The target is a MarR family DNA-binding transcriptional regulator from Eubacteriales: MDNVLTTSLYLAFKKVHIHFTALAEEMGLDSAPLSALIKLWQQDGLTITELGEKLFLKASTITSLVDRMERDGLVRRERNHEDRRVVRIYLTEKARELQGKFPNFEQYIAEKTKDKLSKEETELLITLLNKMESAL

The starting binder is an antibody Fv: VH: QVQLQQSGTELMRPGASVKISCKAFGYTYTYSAFNWMKQRPGQGLDWIGYIRSDGRYKTNNRKFKGKATLTVDRSSSTAYMELSSLTSEDSAVYYCAREKQSQWYLAYWGQGTLVTVSA VL: DIVLTQSPTYLAVSLGQRATISCRASESLSEMFSNYLHWYQQKPGQPPKLLIYRASKLASGIPARFSGSGSRTDFTLTINPVETDDVATYYCQQDFGLRFTFGSGTKLEIK

This is the structural model for those sequences.
């Protein structure tokens, strides 16, 4: 039994991420582009800076990720005519079609864990993780 | 069943140009790229470049700038590579490969095209 | 461009033993929990064949005696146990950048 909080959090995340990566592969994607798509499906037209912030990525990393997604035809850039340093990221038709193939990942994980983690325990875990995130 | 079929052996003279083809069968993903690699006898693989299936994105290895020109015909799912100003250094087997959708690793390979440049 | 250095260049291994091939990258190939390093097998007169993708994932149809590990700049392909069918040249390849590169290759032979 591992009593160290940070080790437990890391291992739980890693296992969830394995499932997320498998889902991305079923969709023909790597996990990083899928993560970015999820944010853009919630709010299309994010600036590259806003997208990077939502993904917790450095400026150089988000630029590289957007380059890869543009290469794959998932997004297009639009530079603001009034402020050319503002670049907005828009979904392509290909990326919108992928949204229809994206299952409810939260429900998928909930189903995988239902025999070990009750609904009440899940809600408490979310609350505790939010407190931890706020303190850091 | 994904299959890539390349054009046949080319026997060329120095200074000429050659255009080789790579046709994809059983593969419908529009935005994956065709990649091209060079392999001289007994040597390793050199990545030449890629071109996206819609023709709108392409990048060459700087080593092959001006040497290799990549094009694609969307209607026939066929990629082309033209090698210009051939020299004996261009004698090699040339492979095309396609990525597995948007995951980029080279899952599908053609059989290779031998190009021989003789004086 | 990202340089991939493979070692050894030549490897002779007895049947049934373990073969280990190294690939070292000039910069990290890891981002967002993904390792952008792949392994290919090439037999004489044949095109390369994908063995391992994303450093550690086994490609379809590849026997479980092939495995990959590593992250950032140091990656390893392991063949255990080595069989006669494994006589080939092995290449690592990166797609971390928009410009792909291959390692120089490791030729595996049976002692």
């Amino acid at each position: 039994m591992d009593n160290v909080l940070t080790t437990s959090l890391y291992l739980a995340f890693k296992k969830v991420h394995i499932h997320f990566t498998a889902l991305a592969e079923e969709m023909g994607l790597d996990s990083a582009p899928l993560s970015a798509l999820i944010k853009l499906w919630q709010q299309d037209g994010l600036t590259i800076t806003e997208l990077g912030e939502k993904l917790f990525l450095k400026a150089s990393t988000i630029t590289s990720l957007v380059d890869r997604m543009e290469r794959d035809g998932l997004v297009r850039r639009e530079r603001n005519h009034e402020d050319r340093r503002v670049v907005r990221i828009y979904l392509t038709e290909k990326a919108r079609e992928l949204q229809g193939k994206f299952p409810n990942f939260e429900q998928y994980i909930a189903e995988k864990t239902k025999d070990k983690l009750s609904k009440e325990e899940t809600e408490l875990l979310i609350t505790l993780l939010n407190k931890m995130e706020s303190a850091l | 069943q994904v299959q890539l079929q390349q054009s046949g052996t080319e026997l060329m003279r120095p200074g000429a140009s050659v255009k080789i083809s790579c046709k994809a069968f059983g593969y419908t993903y529009t935005y994956s790229a065709f990649n091209w690699m060079k392999q001289r006898p007994g040597q390793g693989l050199d990545w030449i470049g890629y071109i996206r299936s819609d023709g709108r994105y392409k990048t060459n290895n700087r080593k092959f700038k001006g040497k290799a020109t990549l094009t694609v015909d969307r209607s026939s799912s066929t990629a082309y590579m033209e090698l210009s100003s051939l020299t004996s250094e261009d004698s090699a087997v040339y492979y095309c490969a396609r990525e597995k959708q948007s995951q980029w690793y080279l899952a599908y390979w053609g059989q290779g095209t031998l190009v021989t440049v003789s004086a | 461009d990202i340089v991939l250095t493979q070692s050894p260049t030549y490897l002779a291994v007895s049947l049934g033993q373990r073969a280990t091939i190294s690939c070292r990258a000039s910069e990290s190939l890891s981002e967002m929990f993904s390792n952008y390093l792949h392994w290919y097998q090439q037999k004489p007169g044949q095109p390369p064949k994908l063995l391992i993708y994303r450093a550690s994932k086994l490609a379809s149809g590849i026997p479980a005696r092939f495995s990959g590990s590593g992250s950032r700049t140091d990656f390893t392909l392991t063949i255990n146990p080595v069989e006669t069918d494994d006589v080939a040249t092995y290449y690592c390849q990166q797609d971390f950048g928009l410009r792909f590169t291959f390692g120089s290759g490791t030729k595996l032979e049976i002692k």

The site spans two stretches of the target. One includes acidic E25 and the G28–L29–D30 loop, and the other is a helix carrying D67, R68, R71 and D72, with K94 nearby. The antibody's CDR-H3 loop reaches both.

Numbering runs sequentially along each chain. Antibody residues are labelled heavy or light, and unlabelled residues belong to the target. All structures and binding outcomes here are computer predictions, not measurements. Each step mutates the parent sequence, meaning the best design so far.

## Step 1: CDR-H3 and CDR-L3

Heavy Q103L with light G97S is predicted to strengthen binding, and both enter the parent sequence. The leucine rests against E25, G28 and L29, as the glutamine did, while light position 97 has no stable contact before or after. A nonpolar side chain may suit that patch better, but the unchanged contacts leave the gain unexplained.

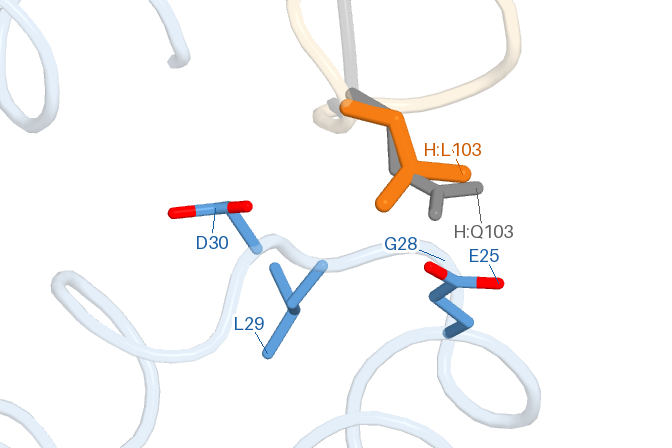
Heavy Q103L beside E25, G28, L29 and D30, with the old side chain gray, the new one orange and target residues blue. In every panel, a dashed line is a polar contact in that particular model; the text goes by what most predictions agree on, which may be fewer bonds.

## Step 2: Within CDR-H3

With heavy K100G and heavy L103M, the modelled interaction gets much weaker, and no reliable pose emerges. The lysine had no lasting target contact, so glycine may act by loosening the loop. Methionine could also fit less snugly against G28 and L29.

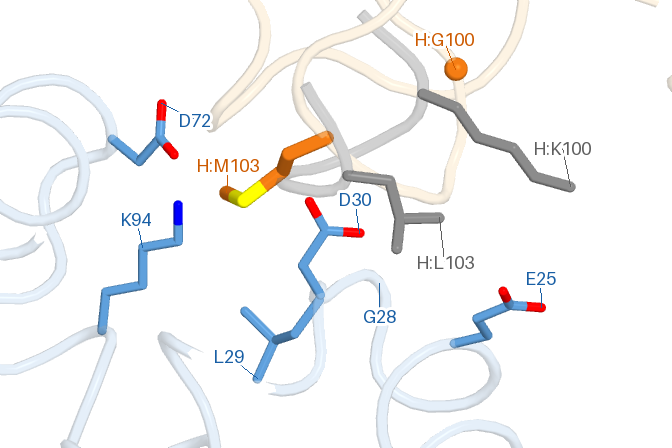
Heavy L103M and K100G with target E25, G28, L29 and D72.

## Step 3: CDR-H1 and CDR-L3

Heavy A33Y plus light L98N is expected to make a far weaker binder. The alanine only grazed R71, while the leucine lay against D67, R68 and R71. The new arrangement is uncertain, but tyrosine may crowd the helix, and asparagine offers less nonpolar surface.

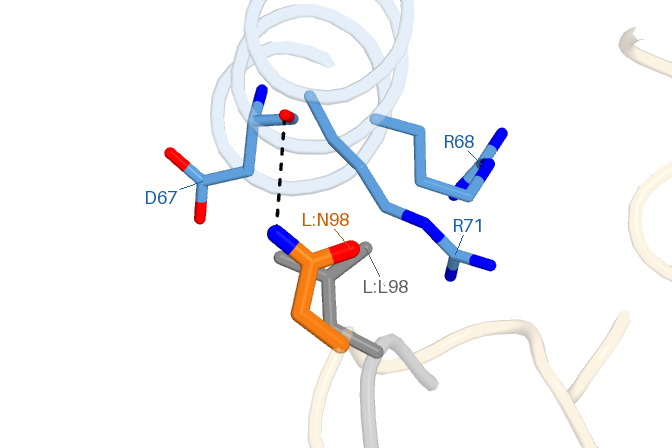
Light L98N beside D67, R68 and R71.

## Step 4: Adding charges

Heavy L103D and light F100R are predicted to weaken binding sharply. The complex cannot be placed with confidence. Judging from the old contacts, repulsion is plausible at both positions, with aspartate arriving near E25 and arginine near R71.

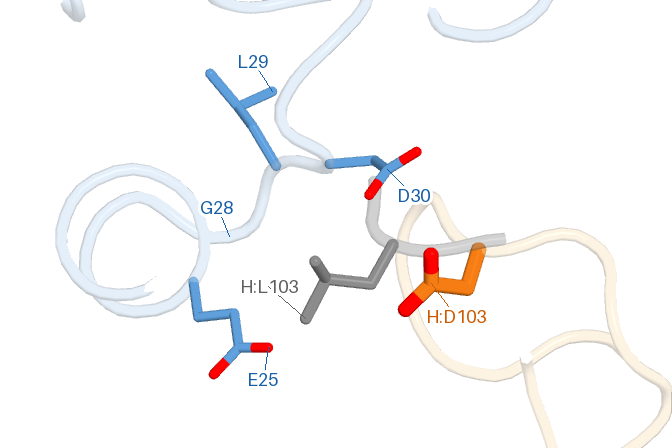
Heavy L103D beside E25, G28, L29 and D30.

## Step 5: Nonpolar side chains in CDR-H3

Pairing heavy S102L with heavy W104F makes the modelled interaction much weaker. Leucine keeps the serine's backbone hydrogen bond to G28 and reaches L29 and L74, but drops its bond to K94. Phenylalanine still meets R68, yet lacks the ring NH that tryptophan offered D72. The added packing apparently cannot repay the lost hydrogen bonds.

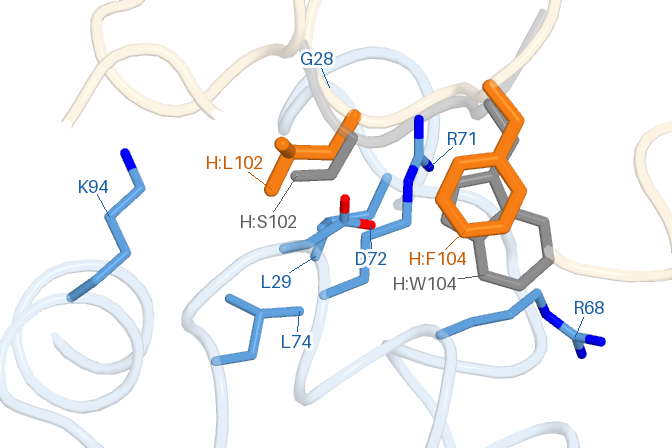
Heavy S102L and W104F among target G28, L29, R68, D72, L74 and K94.

## Step 6: Light-chain hydroxyls

Light S34G and light Y53F bring a large drop in predicted binding. Each removes a hydroxyl, and the serine's hydrogen bond to S31 and the framework tyrosine's to E25 both disappear. Light M32 also loses A32 and L57, suggesting that these polar contacts help seat the light chain.

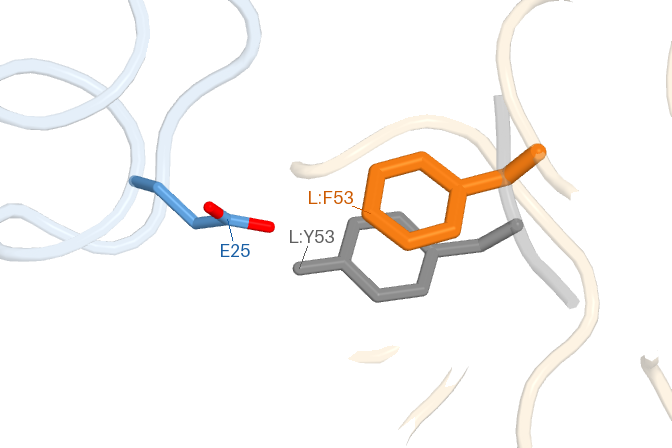
Light Y53F beside E25.

## Step 7: CDR-H2 and CDR-L3

The variant carrying heavy R52H and light L98Y is expected to bind far more weakly. It has no dependable pose. Histidine may be too short to reproduce arginine's hydrogen bonds to the E70 and R71 backbone, and tyrosine may fit poorly in leucine's place along the helix.

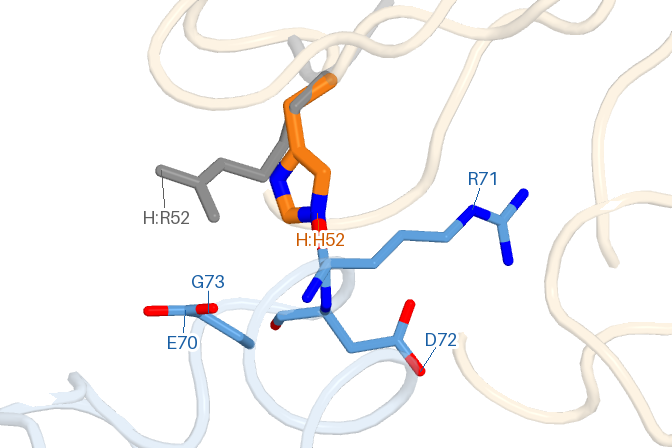
Heavy R52H beside E70, R71, D72 and G73.

## Step 8: Smaller side chains

With heavy Q101G and light D95S, the modelled interaction gets stronger, and both join the parent sequence. Their own contacts fade: the glutamine's packing on G28 and the aspartate's backbone bond to R68 become glancing touches. Heavy Y29 also releases K94.

However, heavy S102 gains a hydrogen bond to D72, and heavy W104 now reaches L65 and M69. The smaller residues may let CDR-H3 settle closer to the helix, though neither can be credited alone.

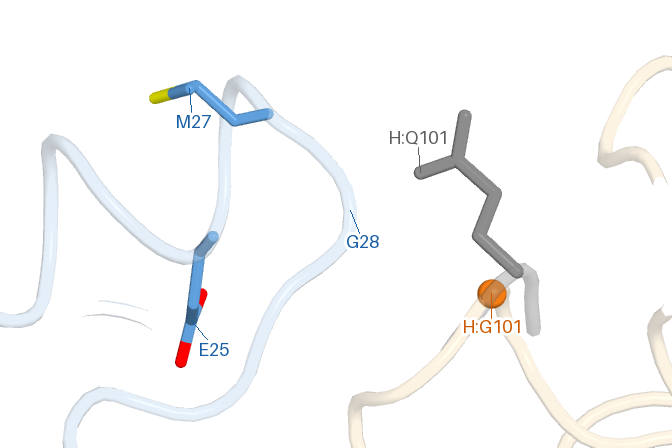
Heavy Q101G beside E25, M27 and G28.

## Step 9: Shifting charge

Heavy E99N with light S95R is predicted to weaken binding greatly, and the pose becomes uncertain. Asparagine cannot keep the glutamate's salt bridge to R71, and the new arginine occupies a position near R68. Both make the antibody more positive opposite the target's arginines, which is probably unfavorable.

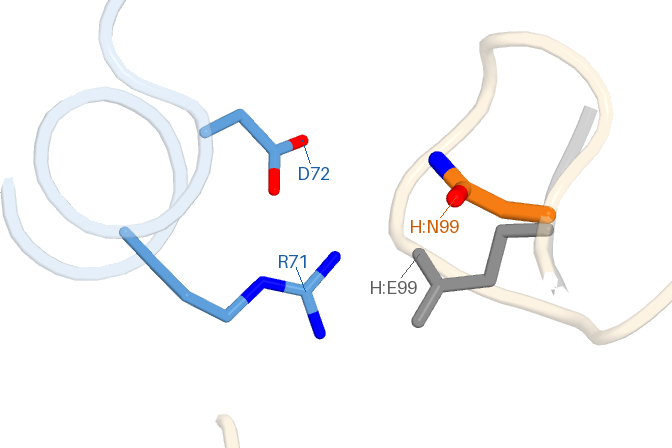
Heavy E99N near R71 and D72, with the variant laid onto the earlier design's pose.

## Step 10: The CDR-H2 tyrosines

Heavy Y50F and heavy Y57G leave predicted binding about the same, so the parent sequence stays. Phenylalanine preserves the ring contact with R71, while glycine gives up packing on E70 and R71. Heavy A33 gains contact with R71, perhaps compensating.

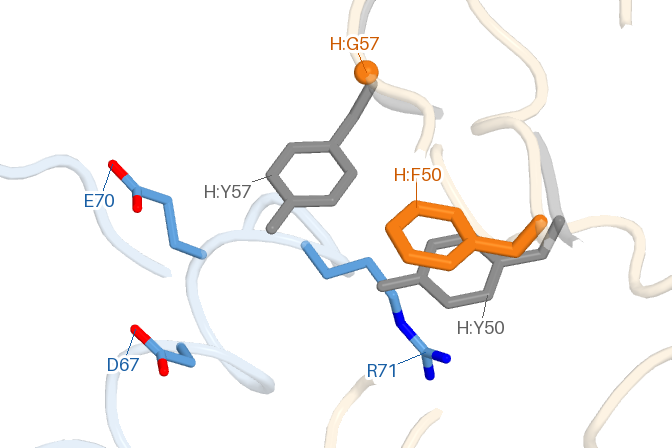
Heavy Y57G and Y50F beside target D67, E70 and R71.

## Step 11: CDR-H2 and CDR-H3

A much weaker binder is expected from heavy R52F plus heavy S102T. No trustworthy structure shows why. Phenylalanine cannot supply arginine's hydrogen bonds to the helix backbone, and threonine's extra methyl may disturb the serine's close fit against G28, D30 and D72.

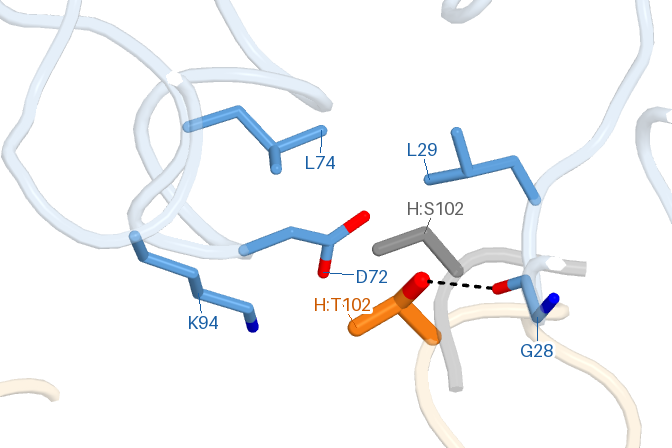
Heavy S102T among G28, L29, D72, L74 and K94.

## Step 12: Within CDR-L3

Light L98F and light F100Q weaken the modelled interaction substantially. Where leucine lay across D67, R68 and R71, phenylalanine only brushes D67. Light position 100 skims R71 either way. Lost packing is the more visible explanation, although the glutamine could also alter the loop's support.

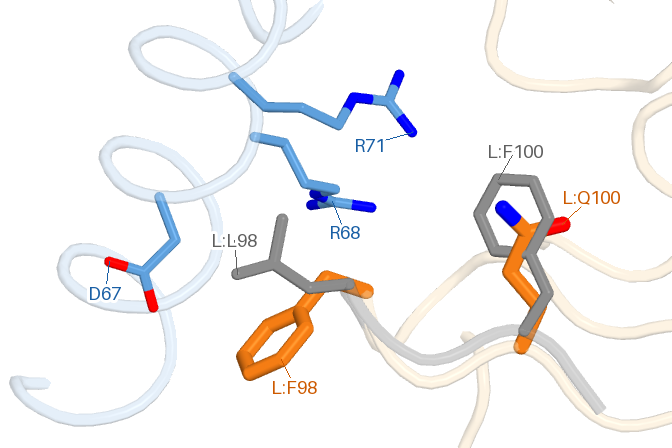
Light L98F and F100Q beside target D67, R68 and R71.

## Step 13: Moving the tryptophan

Predicted binding falls steeply with heavy S102W and heavy W104E. The new tryptophan finds L29, D72, K94 and target L98, and the glutamate forms a salt bridge with R68. But the original tryptophan's contacts with P33, L65 and M69 vanish, and its hydrogen bond to D72 gives way to a nearby like charge. Those costs seem to outweigh the gains.

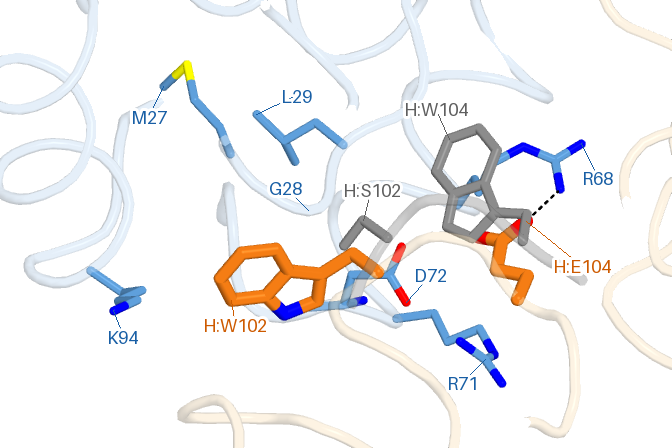
Heavy S102W and W104E among target G28, L29, R68, D72 and K94.

## Step 14: Larger side chains

Heavy S102R together with heavy L103Y is expected to bind much more weakly. The antibody finds no convincing placement. Both original residues sat against the target loop at G28, so the added bulk may disrupt the backbone pairing there.

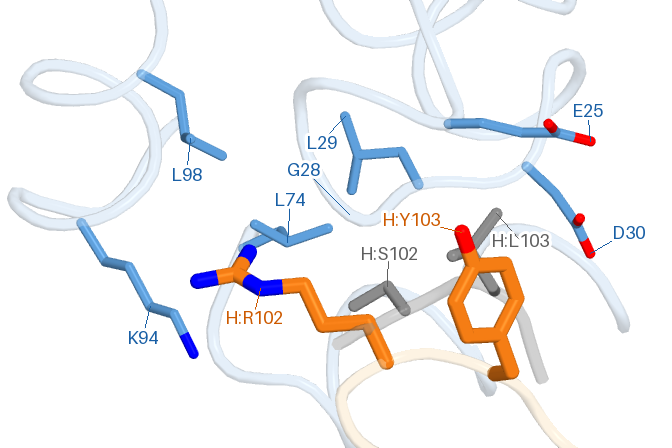
Heavy S102R and L103Y near target E25, G28, L29, D30 and K94.

## Step 15: A glycine and a tyrosine

The modelled interaction gets weaker with heavy L103G and light F96Y. Glycine trades leucine's packing on E25, G28 and L29 for faint contact with the loop. Tyrosine retains the backbone bond to R68 but loses phenylalanine's contacts with S64. Either loss could contribute.

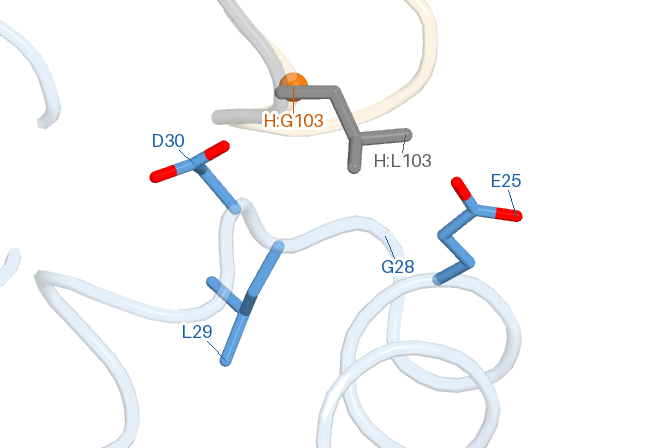
Heavy L103G beside E25, G28, L29 and D30.

## Step 16: The CDR-L1 aromatics

Light F33L and light Y36V are predicted to weaken binding considerably. Leucine no longer reaches F13 and H17, and valine loses both the packing and the hydrogen bond that tyrosine made with D30. The rings probably provide reach that the smaller side chains lack.

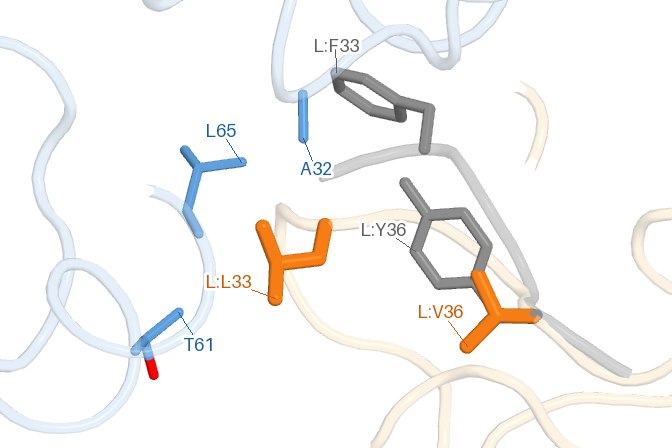
Light F33L and Y36V with target A32, T61 and L65, the old binder laid onto the new pose.

## Step 17: A glycine and a lysine

Heavy S102G plus light F100K yields a far weaker modelled interaction. Glycine keeps the backbone bond to G28 but loses the serine's bonds to D30 and D72. Lysine puts a positive charge near R71, which phenylalanine merely grazed, and likely adds repulsion.

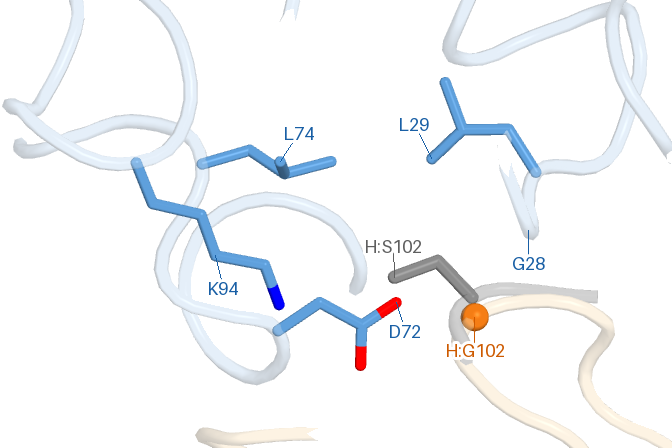
Heavy S102G among G28, L29, D72, L74 and K94.

## What this target wants

The best design carries heavy Q101G, heavy Q103L, light D95S and light G97S, and is expected to be a much stronger binder than the start: VH: QVQLQQSGTELMRPGASVKISCKAFGYTYTYSAFNWMKQRPGQGLDWIGYIRSDGRYKTNNRKFKGKATLTVDRSSSTAYMELSSLTSEDSAVYYCAREKGSLWYLAYWGQGTLVTVSA VL: DIVLTQSPTYLAVSLGQRATISCRASESLSEMFSNYLHWYQQKPGQPPKLLIYRASKLASGIPARFSGSGSRTDFTLTINPVETDDVATYYCQQSFSLRFTFGSGTKLEIK

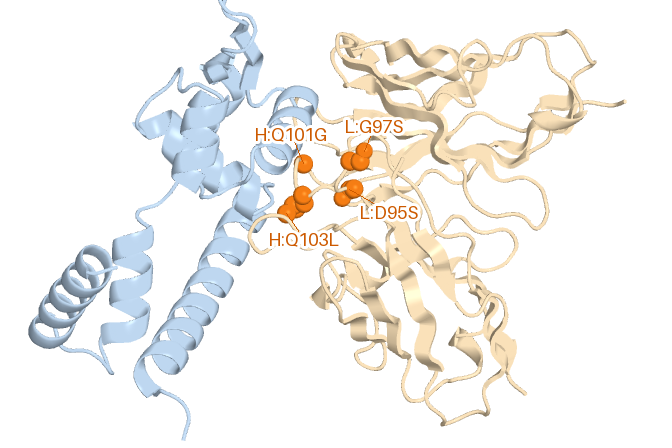
The final complex, with the target pale blue, the binder pale orange and side chains that differ from the start as orange spheres.

Because mutations come in pairs, preferences at single positions are inferences. In CDR-H3, the predictions favor glycine at heavy 101, a small hydrogen-bonding serine at heavy 102 and leucine at heavy 103, against the target loop. Tryptophan at heavy 104 both packs on the helix and bonds to D72.

Along that helix, they favor heavy R52 for backbone hydrogen bonds, acidic heavy E99 opposite R71, and aliphatic light L98. Elsewhere, they favor aromatic light F33 against F13 and H17, and hydroxyls at light S34, light Y36 and light Y53 facing D30 and E25.

The hydroxyl of heavy Y50 and the ring of heavy Y57 appear dispensable. The predictions argue against new positive charge near R68 or R71, acids at heavy 103 or 104, and extra bulk at heavy 102 or light 98.